The target is a type II toxin-antitoxin system PemK/MazF family toxin.

Target sequence: MPRYGEIWTVGHPADPEILPRVPHLVISGDLYNDAGLGAIVVEIDPNQLRAPELHQPIPGLGTAMLDRLAWYPQNWLREHVGELPDERHDEITRLVRNLIGNA

Starting nanobody, numbered sequentially along the chain: QVQLQESGGGLVQAGGSLRLSCAASGSVSNIYYMGWYRQAPGKEREFVATIYGGNLPNYADSVKGRFTISRDNAKNTVYLQMNSLKPEDTAVYYCAVRLSSGVSVFRSPPYWGQGTQVTVSS

Predicted complex (target, then binder):
């Protein structure tokens, strides 16, 4: 069961061409995650990126693309490969919220 | 455009080893992942292994512990070291490469190689 701040490889269980198993950061809250329906995630890109309000470093993996939101069913979350340190949770939450809605 | 050149396939006895290579050329400055898929006759293509960003491998359960994926970032070349080969590993092995995209909710399709035959005799 995925938790907020965890990093999972996400891949289609039956068709590898749809989504190969690449890392994503879980940004949905655990109340939602515990319902067992899906997870809201952001893509992690291994290539360099530019705007820190949108693009947050994930050591060893690349950059969490906070503006590249996606939803996947939980059975597409294949392997738990890391997690965001607890001290970064509040900042990541704040940055994601700043992208959603009109400020 | 990306061109993929696979090599290293062949015939080997069960318990043996092979090493596959796939070199990517063309517009390859932003490779997201490289990987290997395989297709046995009469079966659907299946995931074997991928390597994300040069340092995070993923394996199908059926090959875990026997196969090792690695990447030479300077050459944009991915390798698949296949040890302890079994007859059920017999398939055409395809290289796949996906590039980073600028669109977060849409993905570019991967580029596919032509395939290389691996045959494991009992």
């Amino acid at each position: 069961m995925p938790r907020y701040g965890e990093i999972w490889t996400v891949g289609h269980p039956a068709d590898p061409e749809i989504l190969p198993r690449v890392p994503h950061l879980v940004i949905s809250g655990d109340l939602y995650n515990d319902a067992g329906l899906g997870a809201i995630v952001v893509e992690i890109d291994p290539n360099q990126l530019r705007a820190p309000e949108l693009h947050q470093p994930i050591p060893g993996l690349g950059t969490a693309m906070l503006d590249r939101l996606a939803w996947y069913p939980q059975n597409w979350l294949r392997e738990h490969v890391g997690e965001l340190p607890d001290e970064r949770h509040d900042e990541i939450t704040r940055l994601v919220r700043n992208l959603i809605g009109n400020a | 455009q990306v061109q993929l050149q696979e090599s290293g396939g062949g015939l080997v006895q069960a318990g043996g080893s092979l090493r596959l290579s796939c070199a990517a050329s063309g517009s390859v400055s932003n490779i997201y992942y490289m990987g290997w898929y395989r297709q046995a006759p009469g079966k659907e293509r299946e995931f074997v292994a991928t390597i994300y960003g040069g340092n995070l491998p993923n394996y199908a359960d059926s090959v875990k512990g026997r196969f090792t994926i690695s990447r030479d970032n300077a050459k944009n070349t991915v390798y698949l070291q296949m040890n302890s080969l079994k007859p059920e590993d017999t398939a055409v092995y395809y290289c796949a490469v996906r590039l980073s995209s600028g669109v977060s909710v849409f993905r570019s399709p991967p580029y596919w190689g032509q395939g290389t035959q691996v045959t494991v005799s009992s």

All structures and binding outcomes here are predicted by computation; none has been measured.

## Variant 1: I31V/S104D

The binder's I31, in CDR1, grazes target P46 and N47, while its S104, in CDR3, lightly touches target E43 and R68. The variant ranks worse than the starting design, which remains the incumbent.

V31 makes a backbone hydrogen bond to N47, and D104 has no stable partner. An aspartate near the acidic E43 may be repelled, but the two mutations' effects cannot be separated.

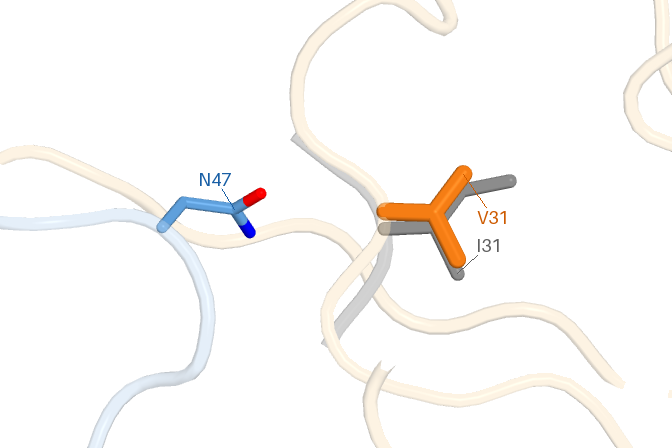
I31V near target N47, with the old side chain gray, the new one orange and the target blue. These views use one predicted model apiece and draw its polar contacts as dashes; the text follows the consensus of the predictions, so the two can differ.

## Variant 2: G53W

G53, in the binder's CDR2, just brushes target P46. With tryptophan here, predicted binding is greatly reduced.

The binder can no longer be placed reliably on the target. There may be no room for the large ring, or the loop may need glycine's backbone freedom.

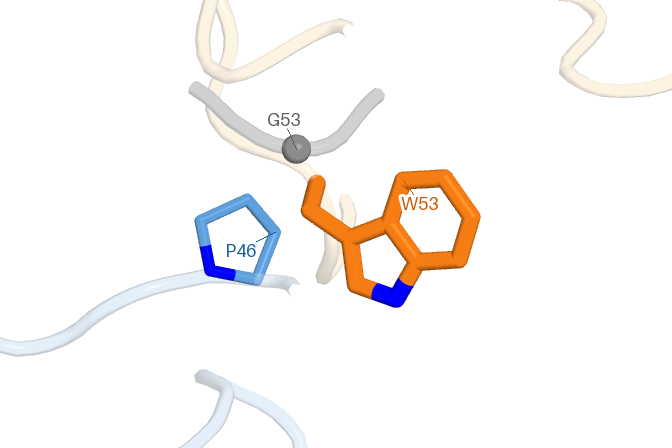
G53W beside target P46.

## Variant 3: Y52P

The binder's Y52, also in CDR2, lies against target V22, P23, I44, P46 and L61 and hydrogen-bonds to the backbone of I44 and L61. The proline variant ranks far worse.

No convincing complex emerges. Proline probably leaves this hydrophobic patch uncovered, and its constrained backbone may also distort the loop.

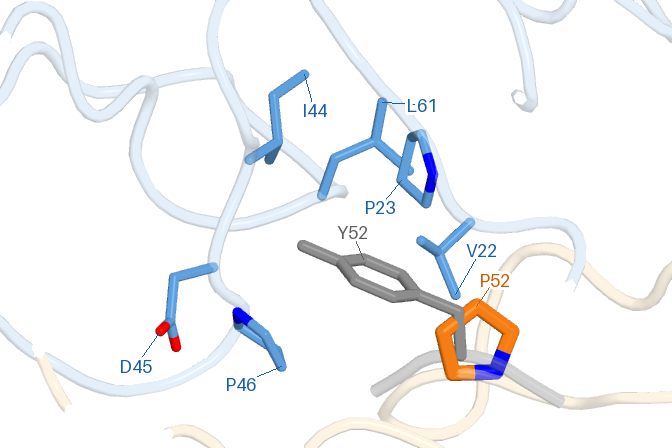
Y52P laid onto the incumbent's pose, with target V22, P23, I44, D45, P46 and L61.

## Variant 4: S100H

In CDR3, the binder's S100 hydrogen-bonds to target D45 and N47. The modelled interface deteriorates sharply when histidine replaces it.

The binding mode becomes uncertain. Histidine can form hydrogen bonds too, but its larger ring probably cannot match the geometry of serine's small hydroxyl.

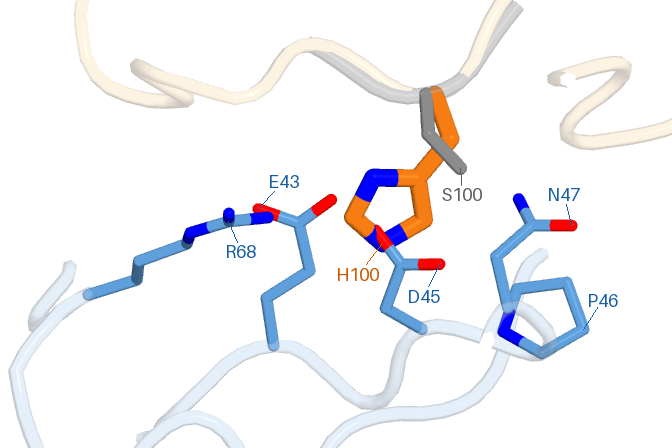
S100H laid onto the incumbent's pose, with target E43, D45, P46, N47 and R68.

## Variant 5: Y33L/N58D

The binder's Y33, in CDR1, rests on target P20 and V22, and its N58, in CDR2, lies against target R21. Predicted binding is improved, and this variant becomes the incumbent.

L33 keeps the same hydrophobic partners, while D58 stays against R21 and adds a salt bridge. Aspartate supplies a complementary charge with almost no change in shape, making it a plausible source of the gain, although leucine may contribute.

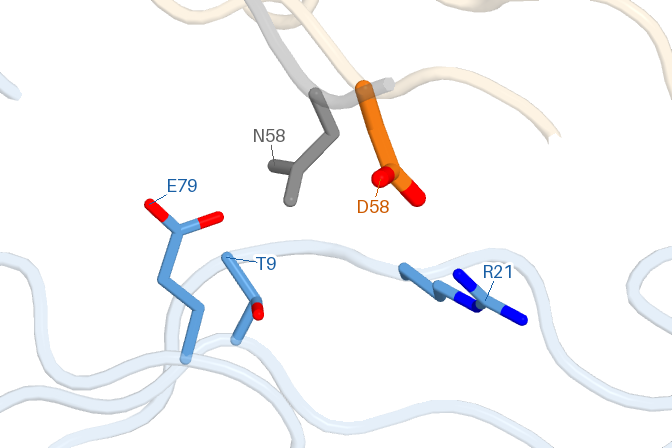
N58D with target T9, R21 and E79.

## Variant 6: D58E/R98D

The binder's D58 holds the salt bridge to target R21, and its R98, in CDR3, hydrogen-bonds to the backbone of target E17. Mutated together, they give a variant that ranks far worse.

There is no dependable pose to inspect. Aspartate cannot donate arginine's side-chain hydrogen bond and may be repelled by E17, while the longer glutamate may fit poorly against R21. Either could be responsible.

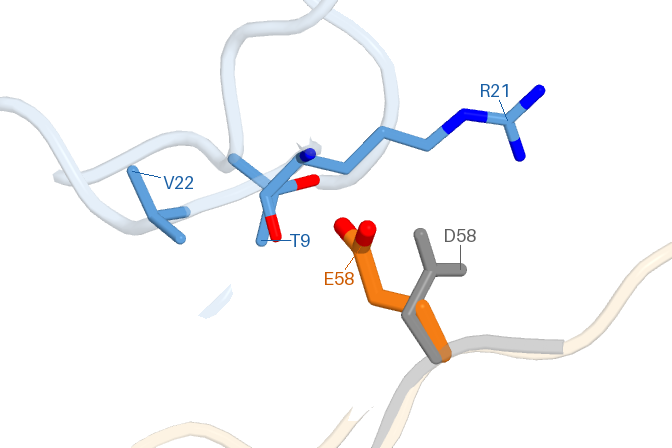
D58E laid onto the incumbent's pose, with target T9, R21 and V22.

## Variant 7: R98L/V105F

Both mutations fall in the binder's CDR3, where R98 bonds to the backbone of target E17 and V105 has no lasting target contact. Predicted binding is much reduced.

The model finds no trustworthy placement. Leucine gives up arginine's charge and polar tip, and phenylalanine's bulk might rearrange the loop, but neither explanation is tested alone.

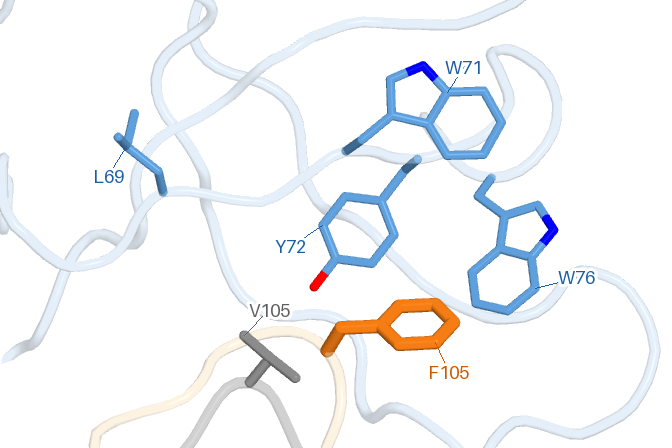
V105F with target L69, W71, Y72 and W76.

## Variant 8: Y32M

The binder's Y32, in CDR1, sits against target V22, D45 and P46 and hydrogen-bonds to E43 and the backbone of I44. Methionine ranks worse, so tyrosine stays.

M32 contacts V22, E43, D45 and P46 without those hydrogen bonds. Elsewhere, binder V105 and F106 gain packing, but binder Y37, F47 and L56 lose contact with target E17, P16 and P23, respectively. A flexible chain seems able to occupy the site without seating the binder as the flat ring does.

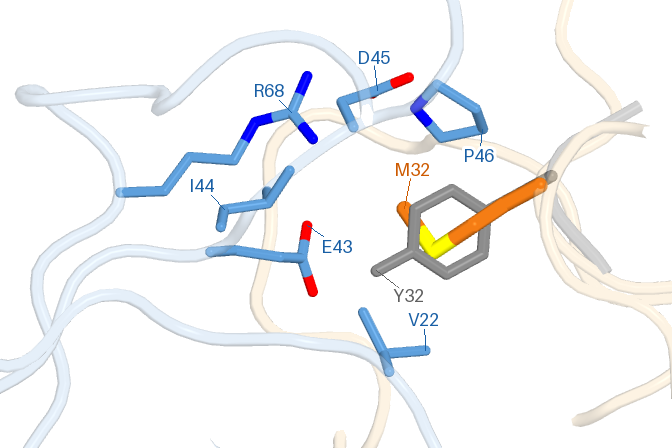
Y32M with target V22, E43, I44, D45, P46 and R68.

## Variant 9: Y32E

The same binder tyrosine, lying on target V22, D45 and P46, now becomes glutamate. The modelled interface deteriorates severely.

No reliable complex is predicted. Besides removing the ring, glutamate would put negative charge beside target E43 and D45, which may explain why it costs more than neutral methionine.

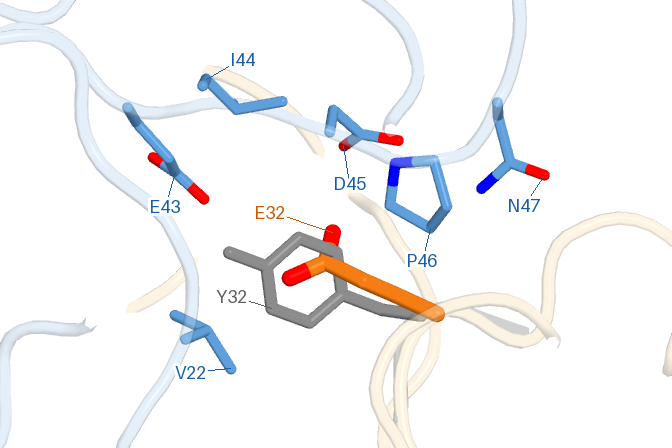
Y32E laid onto the incumbent's pose, with target V22, E43, I44, D45, P46 and N47.

## Variant 10: S29E

S29, in the binder's CDR1, makes only glancing contact with target N47. Predicted binding is essentially unchanged by glutamate, and the incumbent is kept.

E29 touches N47 just as lightly. At the rim of the interface, the added charge probably remains in water, where it neither gains nor costs much.

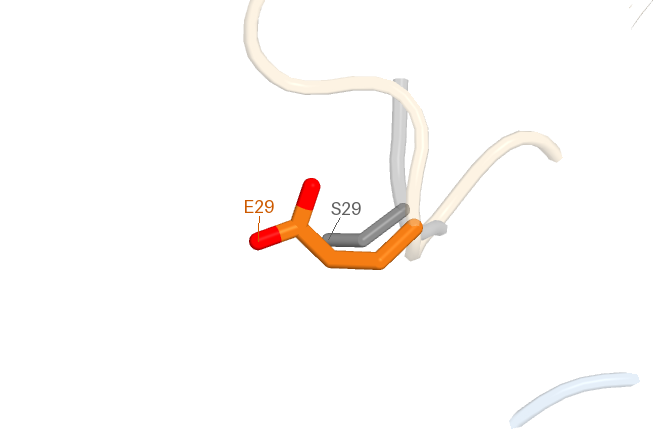
S29E, with no target residue near enough to draw.

## Variant 11: Y32H/Y52N

The binder's Y32 and Y52 both contact target V22 and P46, with Y32 extending to D45 and Y52 to P23 and L61. The double mutant ranks far worse.

Its position on the target is unresolved. Smaller, more polar side chains probably cover this largely nonpolar surface poorly, though each mutation's share of the loss is unknown.

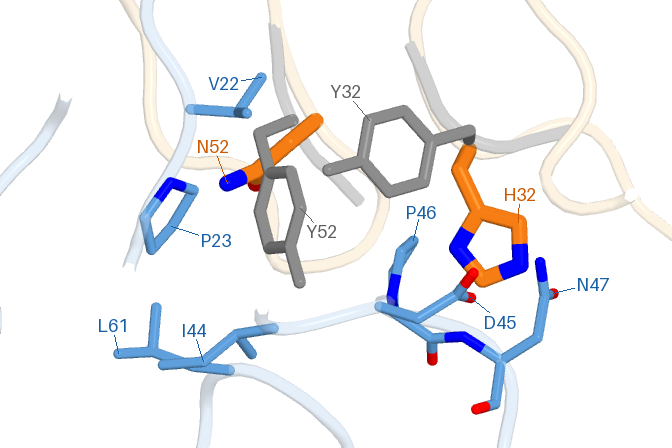
Y32H/Y52N laid onto the incumbent's pose, with target residues including V22, P23, D45, P46 and L61.

## Variant 12: G53S/R98K

The binder's G53 skims target P46, and its R98 bonds to the backbone of target E17. With serine and lysine in their places, predicted binding is strongly reduced.

S53 now presses on P46, while K98 contacts target L19 and P20 and hydrogen-bonds to the L19 backbone. Binder F47, V105 and F106 gain packing, and binder S101 loses its backbone bond to target R68. These contacts do not explain so large a drop, a reminder that added contact need not mean a better fit.

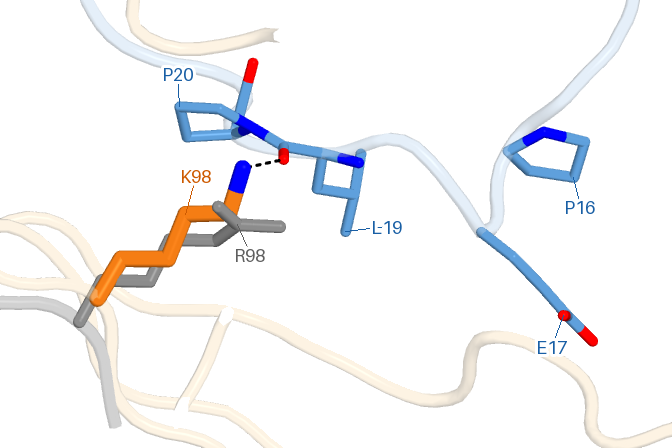
R98K with target P16, E17, L19 and P20.

## Variant 13: Y52I/S100T

Binder Y52 covers target V22, P23, P46 and L61, and binder S100 bonds to target D45 and N47. This pair of mutations ranks far worse.

The prediction settles on no credible pose. Isoleucine is hydrophobic and threonine keeps a hydroxyl, but both branch close to the backbone. Shape may therefore matter as much as chemical class at one or both sites.

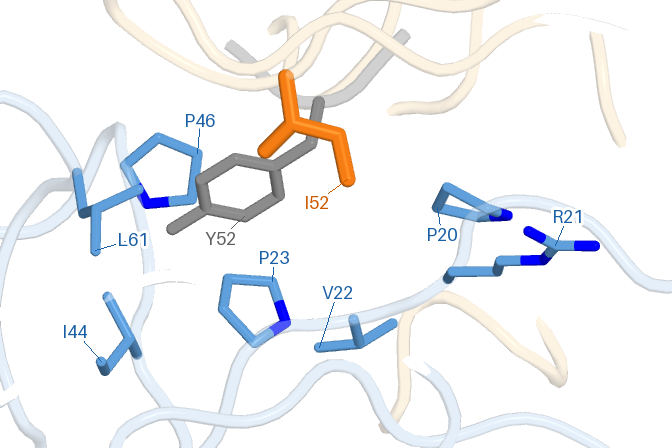
Y52I with target residues including V22, P23, I44, P46 and L61.

## Variant 14: R107S

R107, in the binder's CDR3, has no persistent contact with the target. The serine variant ranks about the same and is not carried forward.

S107 finds no partner either, but nearby hydrogen bonds shift. Binder S104 and V105 bond to target E43 in place of binder Y32, and binder V103 takes over from S101 at target R68. The exchanges appear to balance.

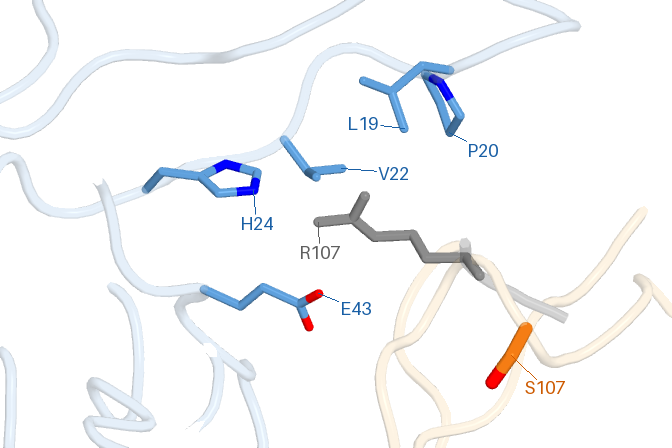
R107S with target L19, P20, V22, H24 and E43.

## Variant 15: Y52F

This mutation removes only the hydroxyl of binder Y52, which lies on target V22, P23, P46 and L61 and bonds to the I44 and L61 backbone. The modelled interface improves, and Y52F joins the incumbent.

F52 contacts target V22, P23, I44, D45 and P46, and binder L56 gains contact with L61. The tyrosine's hydrogen bonds disappear, as do those from binder N30 to target N47 and binder Y32 to target E43. The ring is probably what this site needs, and it may settle more snugly without a polar tip to accommodate.

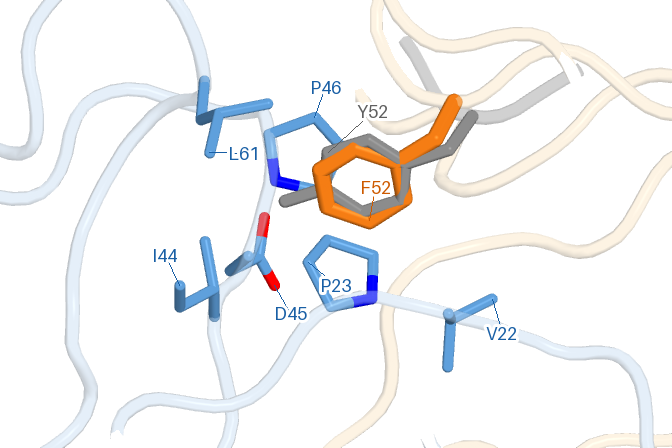
Y52F with target V22, P23, I44, D45, P46 and L61.

## Variant 16: L56F/G102D

The binder's L56, in CDR2, nestles against target P23, L61 and V81, while its G102, in CDR3, only grazes target R68. The variant ranks better, and both mutations are carried forward.

F56 keeps leucine's partners and also reaches target T9, and binder N30 regains its backbone bond to target N47. D102 still touches R68 only lightly, with no salt bridge. Broader coverage by the ring is a likely benefit, but longer-range attraction between D102 and R68 could also help.

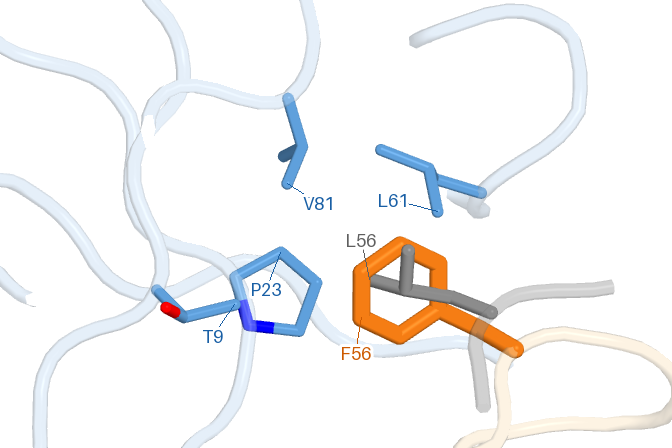
L56F with target T9, P23, L61 and V81.

## Variant 17: G54P/S108V

Neither G54, in the binder's CDR2, nor S108, in its CDR3, consistently touches the target. Predicted binding is reduced, and the incumbent stands.

P54 makes no stable contact, and V108 just brushes target E17. Binder F47 and F106 gain packing, but binder N30, L33 and R98 lose their contacts with target N47, V22 and P20, respectively. The mutations may act indirectly, by altering loop shape.

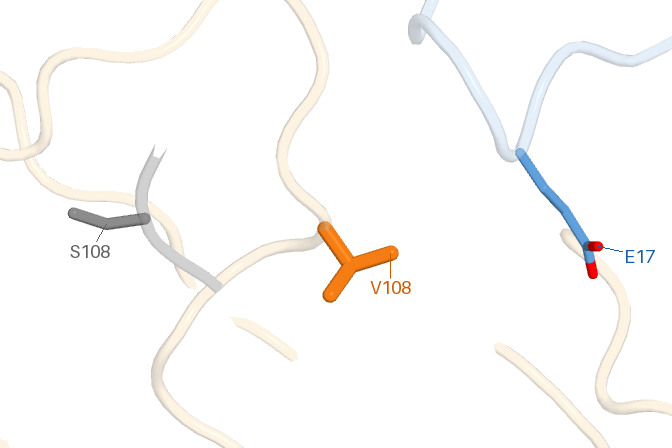
S108V near target E17, with the old binder laid onto the new pose.

## Variant 18: G54P/P110L

G54P is now paired with a mutation at P110, in the binder's CDR3, which also lacks a regular target partner. Predicted binding is about unchanged, so neither mutation is kept.

L110 lies against target E17, and P54 still has no partner. Binder Y37 moves from E17 to target P16, and binder F47 replaces D58 in packing against target R21, while D58 comes near the like-charged target E79. Gains and losses may cancel. The result points toward S108V as the problem in variant 17, unless L110 is offsetting a cost of P54.

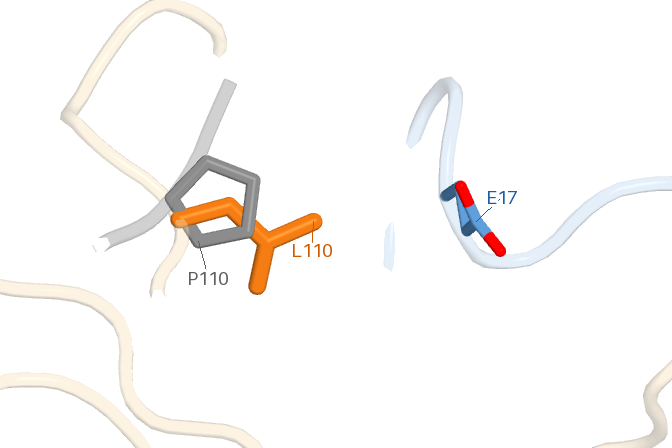
P110L beside target E17.

## The resulting design

The best design is variant 16, which carries Y33L/Y52F/L56F/N58D/G102D. It ranks far better than the starting nanobody, and its interface is predicted with moderate confidence.

Final sequence: QVQLQESGGGLVQAGGSLRLSCAASGSVSNIYLMGWYRQAPGKEREFVATIFGGNFPDYADSVKGRFTISRDNAKNTVYLQMNSLKPEDTAVYYCAVRLSSDVSVFRSPPYWGQGTQVTVSS

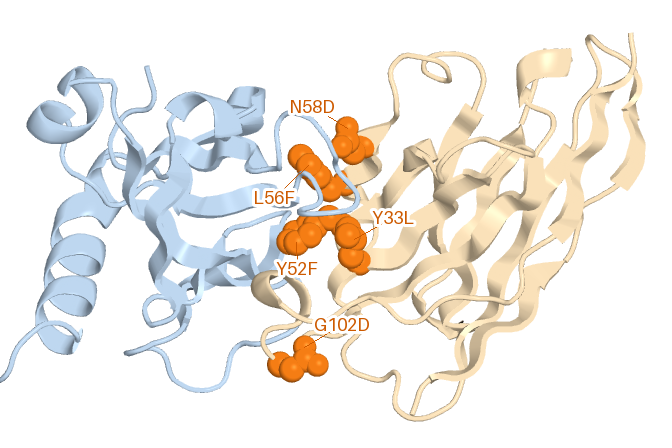
The whole final complex, with the target pale blue, the binder pale orange and the side chains that differ from the start as orange spheres.

## What this target wants

The predictions favor aromatic cover for the target's hydrophobic surface at V22, P23, I44, P46, L61 and V81. At binder position 52, phenylalanine does better than tyrosine, and proline does far worse. At 32, tyrosine outperforms methionine and especially glutamate, probably through its ring, since the final design lacks its hydrogen bonds. Binder F56 and L33 extend the nonpolar cover, though each is tested only alongside another mutation.

Around this core, the models favor matched polar partners. Binder D58 pairs with target R21, and the small hydroxyl of binder S100 suits target D45 and N47, with the backbone of binder N30 and I31 also bonding to N47. The nanobody framework takes part too: R45 forms a salt bridge with target E17, Y37 and W112 lie against that same residue, and F47 meets target P16.

The predictions argue against losing the ring at binder position 32 or 52, placing an acid at 32 beside target E43 and D45, or adding bulk at G53 or S100. They also favor keeping binder R98, which finally rests on target P20: every variant replacing it ranks far worse, although each carries a second mutation. The binder's peripheral positions 29 and 107 tolerate the mutations tried, with no predicted gain.